Reshaping a nanobody's contacts with a HicA family toxin

A glutamate on a helix near the N-terminus is the landmark of this site, offering both a charged tip and a short stem to pack against. The target is a HicA family toxin from a type II toxin-antitoxin system in Chloroflexota.

Target: MGQKEKIIAQIRQNPQKVTFSTLEKLLTWYQFDKRPGKGSHFIFKRRTASRTFRFTIVKPHGGRKYVSAEAVDEVLQAVDELEALGLGLQD

Starting nanobody: QVQLQESGGGLVMTGGSLRLSCAVSGRYVDALNVAWFRQAPGKEREFVSGMRWSDGSTYSADSVKDRFTISRDKTKNTVYLQMNSLKPEDTAVYYCAASYGSTRDYILVPALFAYWGQGTQVTVSS

Backbone model:
Amino acid sequence: MGQKEKIIAQIRQNPQKVTFSTLEKLLTWYQFDKRPGKGSHFIFKRRTASRTFRFTIVKPHGGRKYVSAEAVDEVLQAVDELEALGLGLQD
Amino acid sequence: QVQLQESGGGLVMTGGSLRLSCAVSGRYVDALNVAWFRQAPGKEREFVSGMRWSDGSTYSADSVKDRFTISRDKTKNTVYLQMNSLKPEDTAVYYCAASYGSTRDYILVPALFAYWGQGTQVTVSS
Repeated sequence: MGQKEKIIAQIRQNPQKVTFSTLEKLLTWYQFDKRPGKGSHFIFKRRTASRTFRFTIVKPHGGRKYVSAEAVDEVLQAVDELEALGLGLQD
Repeated sequence: QVQLQESGGGLVMTGGSLRLSCAVSGRYVDALNVAWFRQAPGKEREFVSGMRWSDGSTYSADSVKDRFTISRDKTKNTVYLQMNSLKPEDTAVYYCAASYGSTRDYILVPALFAYWGQGTQVTVSS
């Protein structure tokens, strides 16, 4: 199993324990552009023929280690949609 | 969202046959990989047989490839597992699962499957 698939499997198995850097790697593999927003917010965006995918994700602070599981779930749903559209990971 | 519902499990004697069904519904069904996994008590979940919906290609574990056949009915959005020459070691809960992805791991690695049925029990008695 490749390195990317191993990380994706780990994220799906435990969405409550995903760091910002891990989620950022996943979004980068799926060709999202990252830019800073206000405060600890980061905006990830990918435009496709069918729609624009956009997430605002809060980088954890105040001793918190993980992004919200809700944010992880939303990203995973977009990953599934991108894969279904043939716009996912390639060889 | 994708939903999967298994059926067709039961009790069968050694050497017998069963056909499991997995009804698939939701978005982008034609882009799915659909696979059967099984889990016996106290054991890890293991791959049995899988297929890529788009081109109909199939893969099966060596332990079952000459006894089990995966197939589909595109009009009913249903995947089947025909199990022949059943043995007591085939006793397990059988799960239907689905994933999106083009790499081979999305057909056979359970951790990459996002959608799972609730399972159907198969018991093969001596």

Structures and outcomes here all come from computation, with no experiment behind them. Numbering is sequential along each chain, not by an antibody scheme.

That glutamate is the target's Glu5. The nanobody's CDR3 hydrogen-bonds to it through Thr103 and packs around it through Leu112. A second target patch, from Asp80 to Leu85, meets Tyr100 and Tyr115 of CDR3 and Arg27, Tyr28 and Ala31 of CDR1. Swaps are always on the nanobody, in CDR3 unless noted, and each mutant is compared with the incumbent, the best design so far.

1. Tyr100→Asn with Val109→Leu is predicted to be very harmful. Tyr100 packs against target Asp80, Glu83 and Ala84, and Val109 against target Met1, but the mutant has no reliable pose. Losing the broad ring may matter, though the swaps cannot be separated.

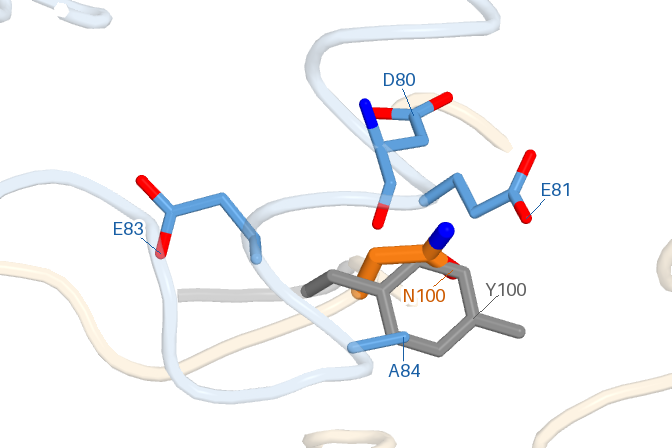
Tyr100→Asn laid onto the earlier pose near target Asp80, Glu83 and Ala84, with the old side chain gray, the new orange and target residues blue. Only one of the repeated predictions is pictured each time, with dashes for its possible hydrogen bonds; the description keeps to bonds found in a majority of the models.

2. With Gly101→Lys and Tyr115→Leu, the modelled interface deteriorates sharply. Gly101 only grazes target Glu83, while Tyr115 hydrogen-bonds to target Asp80, which leucine's side chain cannot do. Lysine might seem suited to this acidic area, yet no convincing pose emerges.

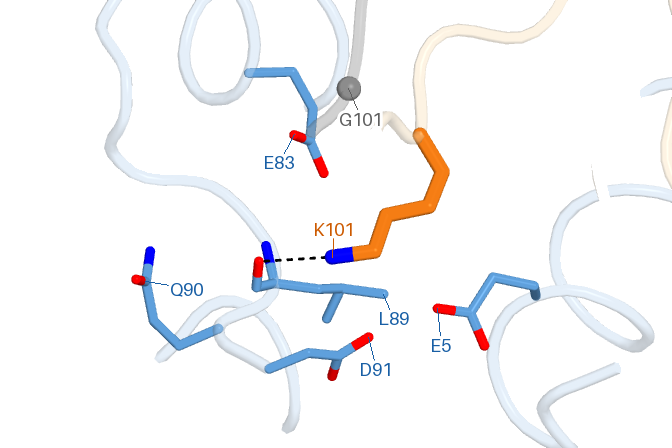
Gly101→Lys near target Glu5, Glu83 and Asp91.

3. Tyr28→Arg in CDR1, Leu112→Phe and Ala114→Pro are predicted to do severe harm. Tyr28 rests on target Glu81, Ala84 and Leu85, and Leu112 on target Glu5, Ile8 and Ala9; Ala114 hardly makes contact. Both patches are disturbed at once, and the placement becomes uncertain.

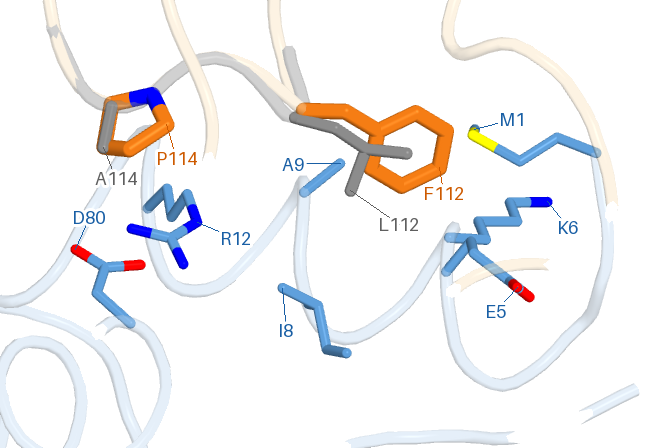
Leu112→Phe and Ala114→Pro laid onto the earlier pose near target Ile8, Ala9, Arg12 and Asp80.

4. With Ser54→Arg in CDR2, Arg104→Ile and Tyr106→Phe, the modelled interface improves greatly. Position 106 goes from brushing several target residues to packing on Glu5. Arg54 just reaches target Ala84, and position 104 has no lasting contact either way. These modest changes hardly explain the gain. This becomes the incumbent.

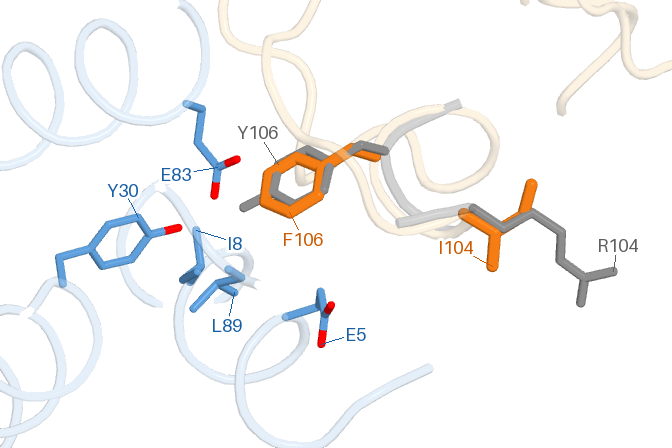
Tyr106→Phe and Arg104→Ile near target Glu5, Ile8 and Tyr30.

5. Gly101→Asn, Ser102→Arg and Phe106→Val are predicted to be highly harmful. The incumbent's Ser102 hydrogen-bonds to the backbone of target Leu89, and Phe106 leans on target Glu5. The mutant finds no dependable pose; losing that ring or a flexible glycine could be responsible.

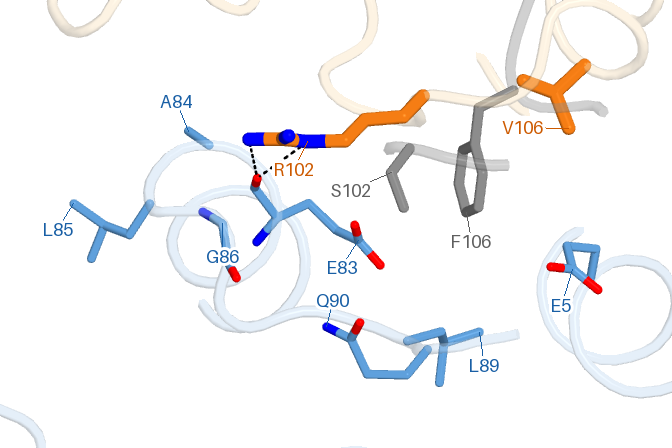
Ser102→Arg and Phe106→Val near target Glu5, Gly86 and Leu89.

6. Ser102→Arg with Asp105→Ser is predicted to be harmless, leaving things about level. Ser105 hydrogen-bonds to target Glu5, where aspartate placed a like charge, and Leu112 gains target Met1. In exchange, the backbone bonds to target Gly2 and Leu89 go, as does Phe106's packing. Gains and losses seem to cancel, so the incumbent stays.

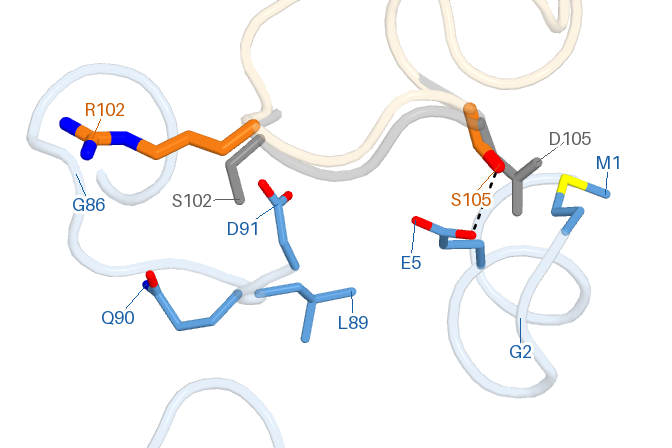
Asp105→Ser and Ser102→Arg near target Met1, Gly2, Glu5 and Leu89.

7. With Ser102→Arg, Asp105→Ser and Phe113→Met, the modelled interface improves. Ser105 again bonds to target Glu5 and Leu112 reaches target Met1. Arg102 now bonds to the backbone of target Gly86, while Tyr115 loses its bond to target Asp80. Met113 is the only difference from mutant 6, so it earns credit in this setting. It merely skims target Arg12, suggesting an indirect effect on the loop. All three swaps carry forward.

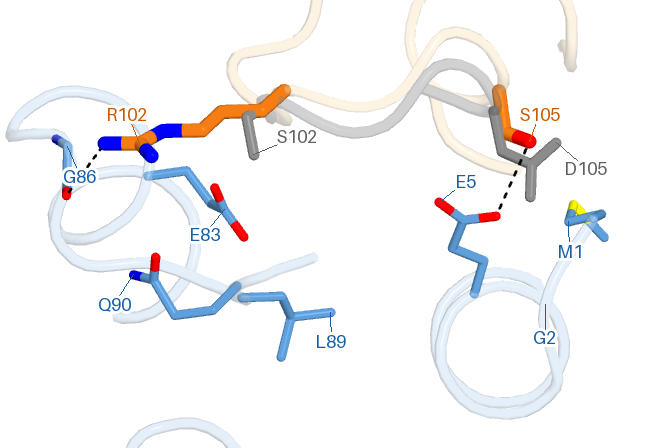
Ser102→Arg and Asp105→Ser near target Met1, Glu5 and Gly86.

8. Gly101→Phe, Ala114→Val and Tyr115→Phe are predicted to be very harmful. Phe101 adds packing on target Ile8 and Glu83, and Val114 on target Arg12 and Asp80. However, Phe115 drifts out of contact and Thr103 lets go of target Glu5. The added bulk may push the loop off that anchor.

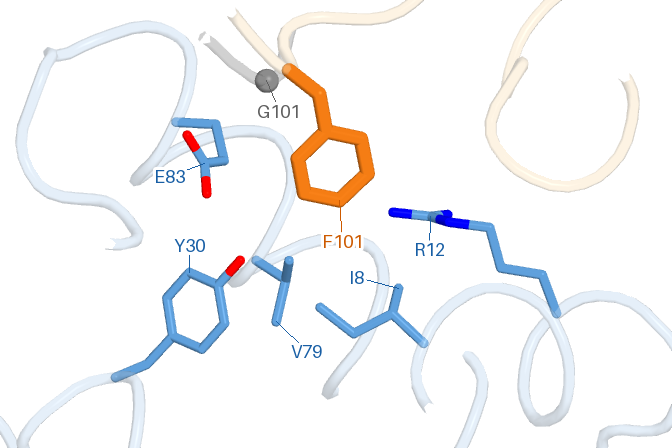
Gly101→Phe near target Ile8, Arg12 and Glu83.

9. With Thr103→Ser, Phe106→Tyr and Ala111→Ile, the modelled interface deteriorates. Ser103 keeps the bond to target Glu5 but, lacking a methyl, no longer packs there; Tyr106 packs as before. Ile111 adds target Met1 and Tyr115 regains target Asp80, yet Ser105 loses Glu5 and Leu112 loses target Ile8. The looser fit on this helix seems to outweigh the additions.

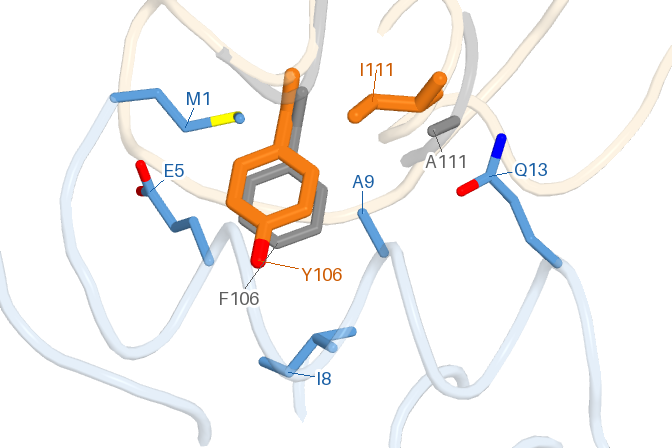
Ala111→Ile and Phe106→Tyr near target Met1, Glu5, Ala9 and Gln13.

10. Thr103→Asp with Ala114→Glu is predicted to be severely harmful. No credible pose remains. Repulsion is a likely reason: aspartate replaces a hydrogen-bond donor to target Glu5, and glutamate goes where alanine grazed target Asp80 and Arg12.

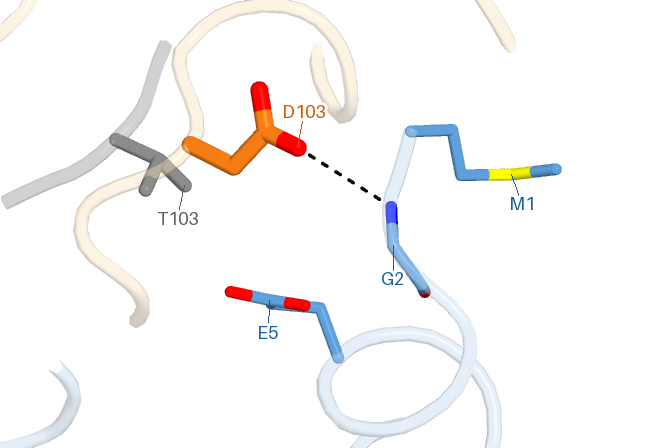
Thr103→Asp near target Met1, Gly2 and Glu5.

11. With Tyr100→Phe and Phe106→Gly, the modelled interface deteriorates badly. Phe100 keeps tyrosine's packing partners, whereas Gly106 has no side chain to lay on target Glu5. That points toward position 106, without clearing the loss of Tyr100's hydroxyl.

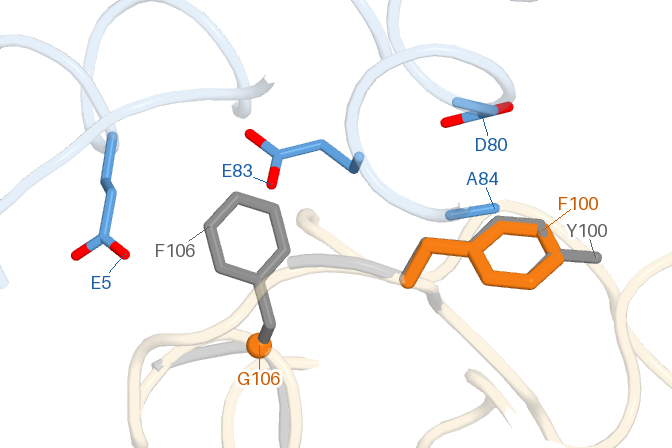
Tyr100→Phe and Phe106→Gly near target Glu5, Asp80, Glu83 and Ala84.

12. Leu112→Ile and Tyr115→His are predicted to be strongly harmful. Ile112 keeps target Glu5 and Ile8 and gains a backbone bond to target Arg12, but gives up Met1 and Ala9. Ala111 also loses target Gln13, while position 115 stays marginal. Branching nearer the backbone may fit this helix poorly.

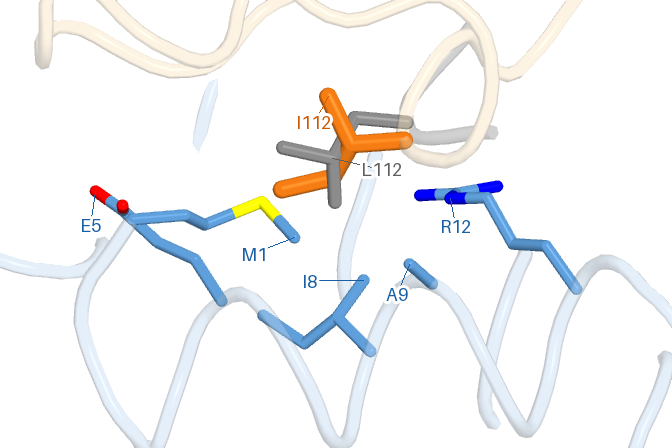
Leu112→Ile near target Met1, Glu5, Ile8, Ala9 and Arg12.

13. With Ala31→Val in CDR1, Arg102→Met and Ala114→Asp, the modelled interface deteriorates steeply, and the pose is unresolved. Valine could crowd target Ala84, where Ala31 sits. Methionine cannot replicate arginine's side-chain hydrogen bonding near target Gly86, and aspartate brings negative charge toward target Asp80.

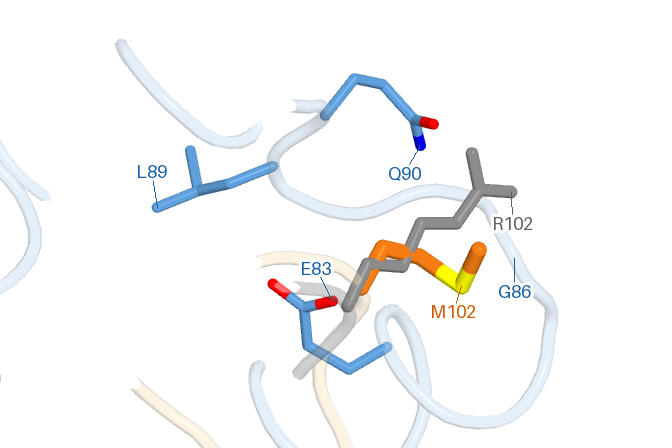
Arg102→Met near target Glu83, Gly86 and Leu89.

14. Tyr28→Arg in CDR1, Tyr100→Val and Tyr115→Lys are predicted to be very harmful. The incumbent's Tyr28 bonds to target Glu81 and, like Tyr100, covers target Ala84; Tyr115 only brushes target Asp80. With no trustworthy pose left, opposite charge appears unable to replace that aromatic packing.

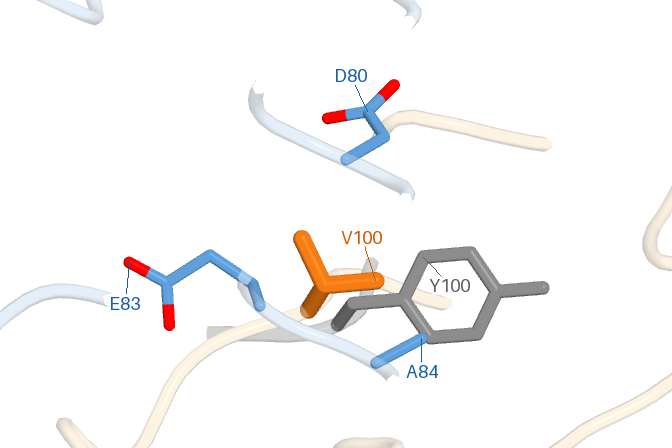
Tyr100→Val near target Asp80, Glu83 and Ala84.

15. With Tyr100→Met, Val109→Pro and Tyr115→Trp, the modelled interface deteriorates drastically. Again no pose is reliable. Methionine lacks Tyr100's flat face, proline may distort the loop beside target Met1, and tryptophan may be too big near target Asp80.

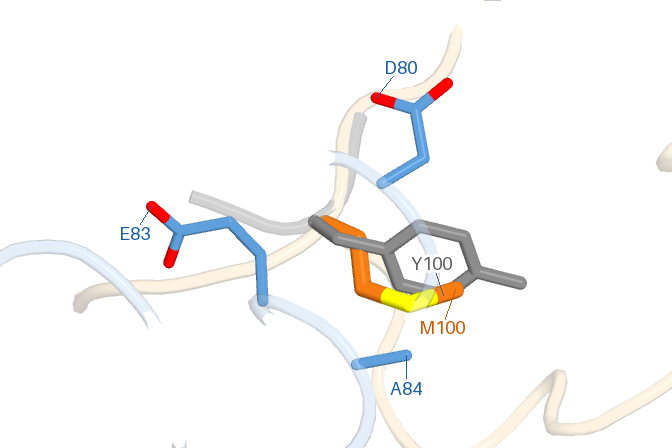
Tyr100→Met laid onto the earlier pose near target Asp80, Glu83 and Ala84.

16. Phe106→Tyr with Val109→Tyr is predicted to be helpful. Position 106 regains its original residue and still packs on target Glu5. Tyr109 takes over valine's contact with target Met1, which Ser105 relinquishes. A ring may cover methionine better, but the partners are unchanged and neither swap is isolated. This is the new incumbent.

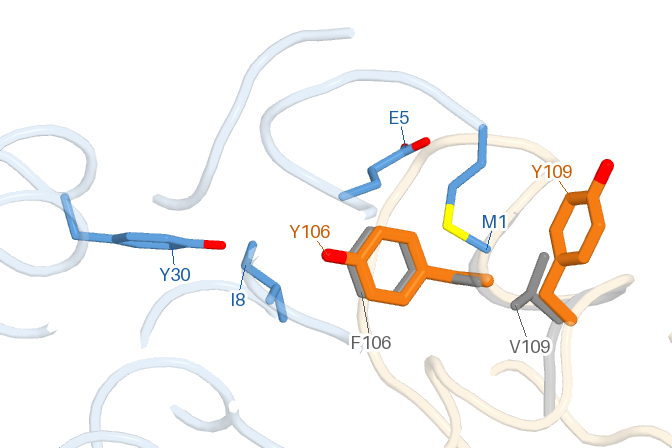
Phe106→Tyr and Val109→Tyr near target Met1, Glu5, Ile8 and Tyr30.

17. With Tyr106→Phe, Ala111→Tyr and Leu112→Val, the modelled interface deteriorates heavily. Tyr111 trades target Gln13 for Met1, and the shorter Val112 keeps only Met1. Thr103, Ser105 and Phe106 all lose target Glu5, which Tyr115's renewed bond to target Asp80 evidently cannot offset.

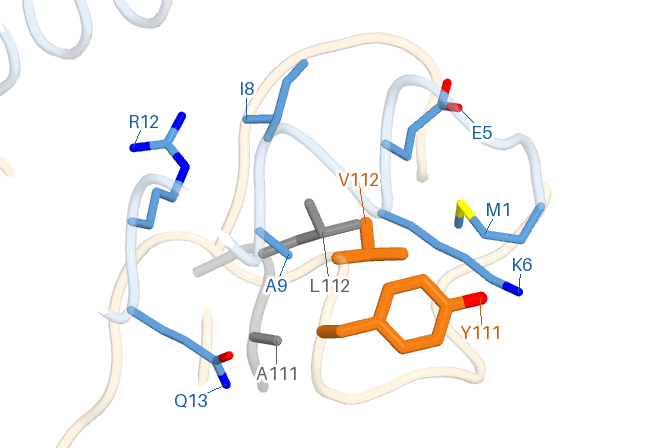
Leu112→Val and Ala111→Tyr near target Met1, Glu5, Ile8, Ala9 and Gln13.

The overall best is mutant 16, with a confidently modelled interface predicted to be far better than the starting one. It carries Ser54→Arg, Ser102→Arg, Arg104→Ile, Asp105→Ser, Val109→Tyr and Phe113→Met.

Final nanobody: QVQLQESGGGLVMTGGSLRLSCAVSGRYVDALNVAWFRQAPGKEREFVSGMRWRDGSTYSADSVKDRFTISRDKTKNTVYLQMNSLKPEDTAVYYCAASYGRTISYILYPALMAYWGQGTQVTVSS

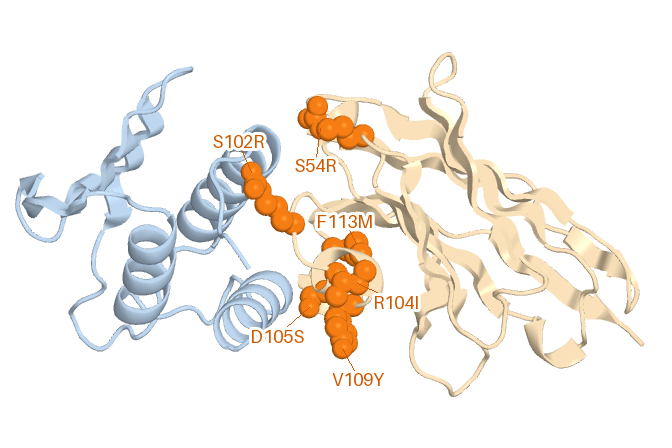
The final complex, with the target pale blue, the nanobody pale orange and side chains changed from the start as orange spheres.

So what does this target want? The predictions favor surrounding its Glu5 with neutral hydroxyls, from the nanobody's Thr103 and Ser105, and an aromatic ring at 106. They favor leucine at 112 to span target Met1, Glu5, Ile8 and Ala9, a small Ala111 against target Ala9 and Gln13, and Tyr109 on Met1. On the second patch, they favor keeping the nanobody's Tyr28, Tyr100 and compact Ala31 around target Ala84.

The predictions disfavor acidic side chains facing target Glu5 or Asp80, anything larger at the nanobody's Gly101 or Ala114, and replacing Tyr115. Since swaps come in groups, these are tendencies rather than verdicts on single residues. Above all, avoid adding contacts at the cost of the hold on Glu5.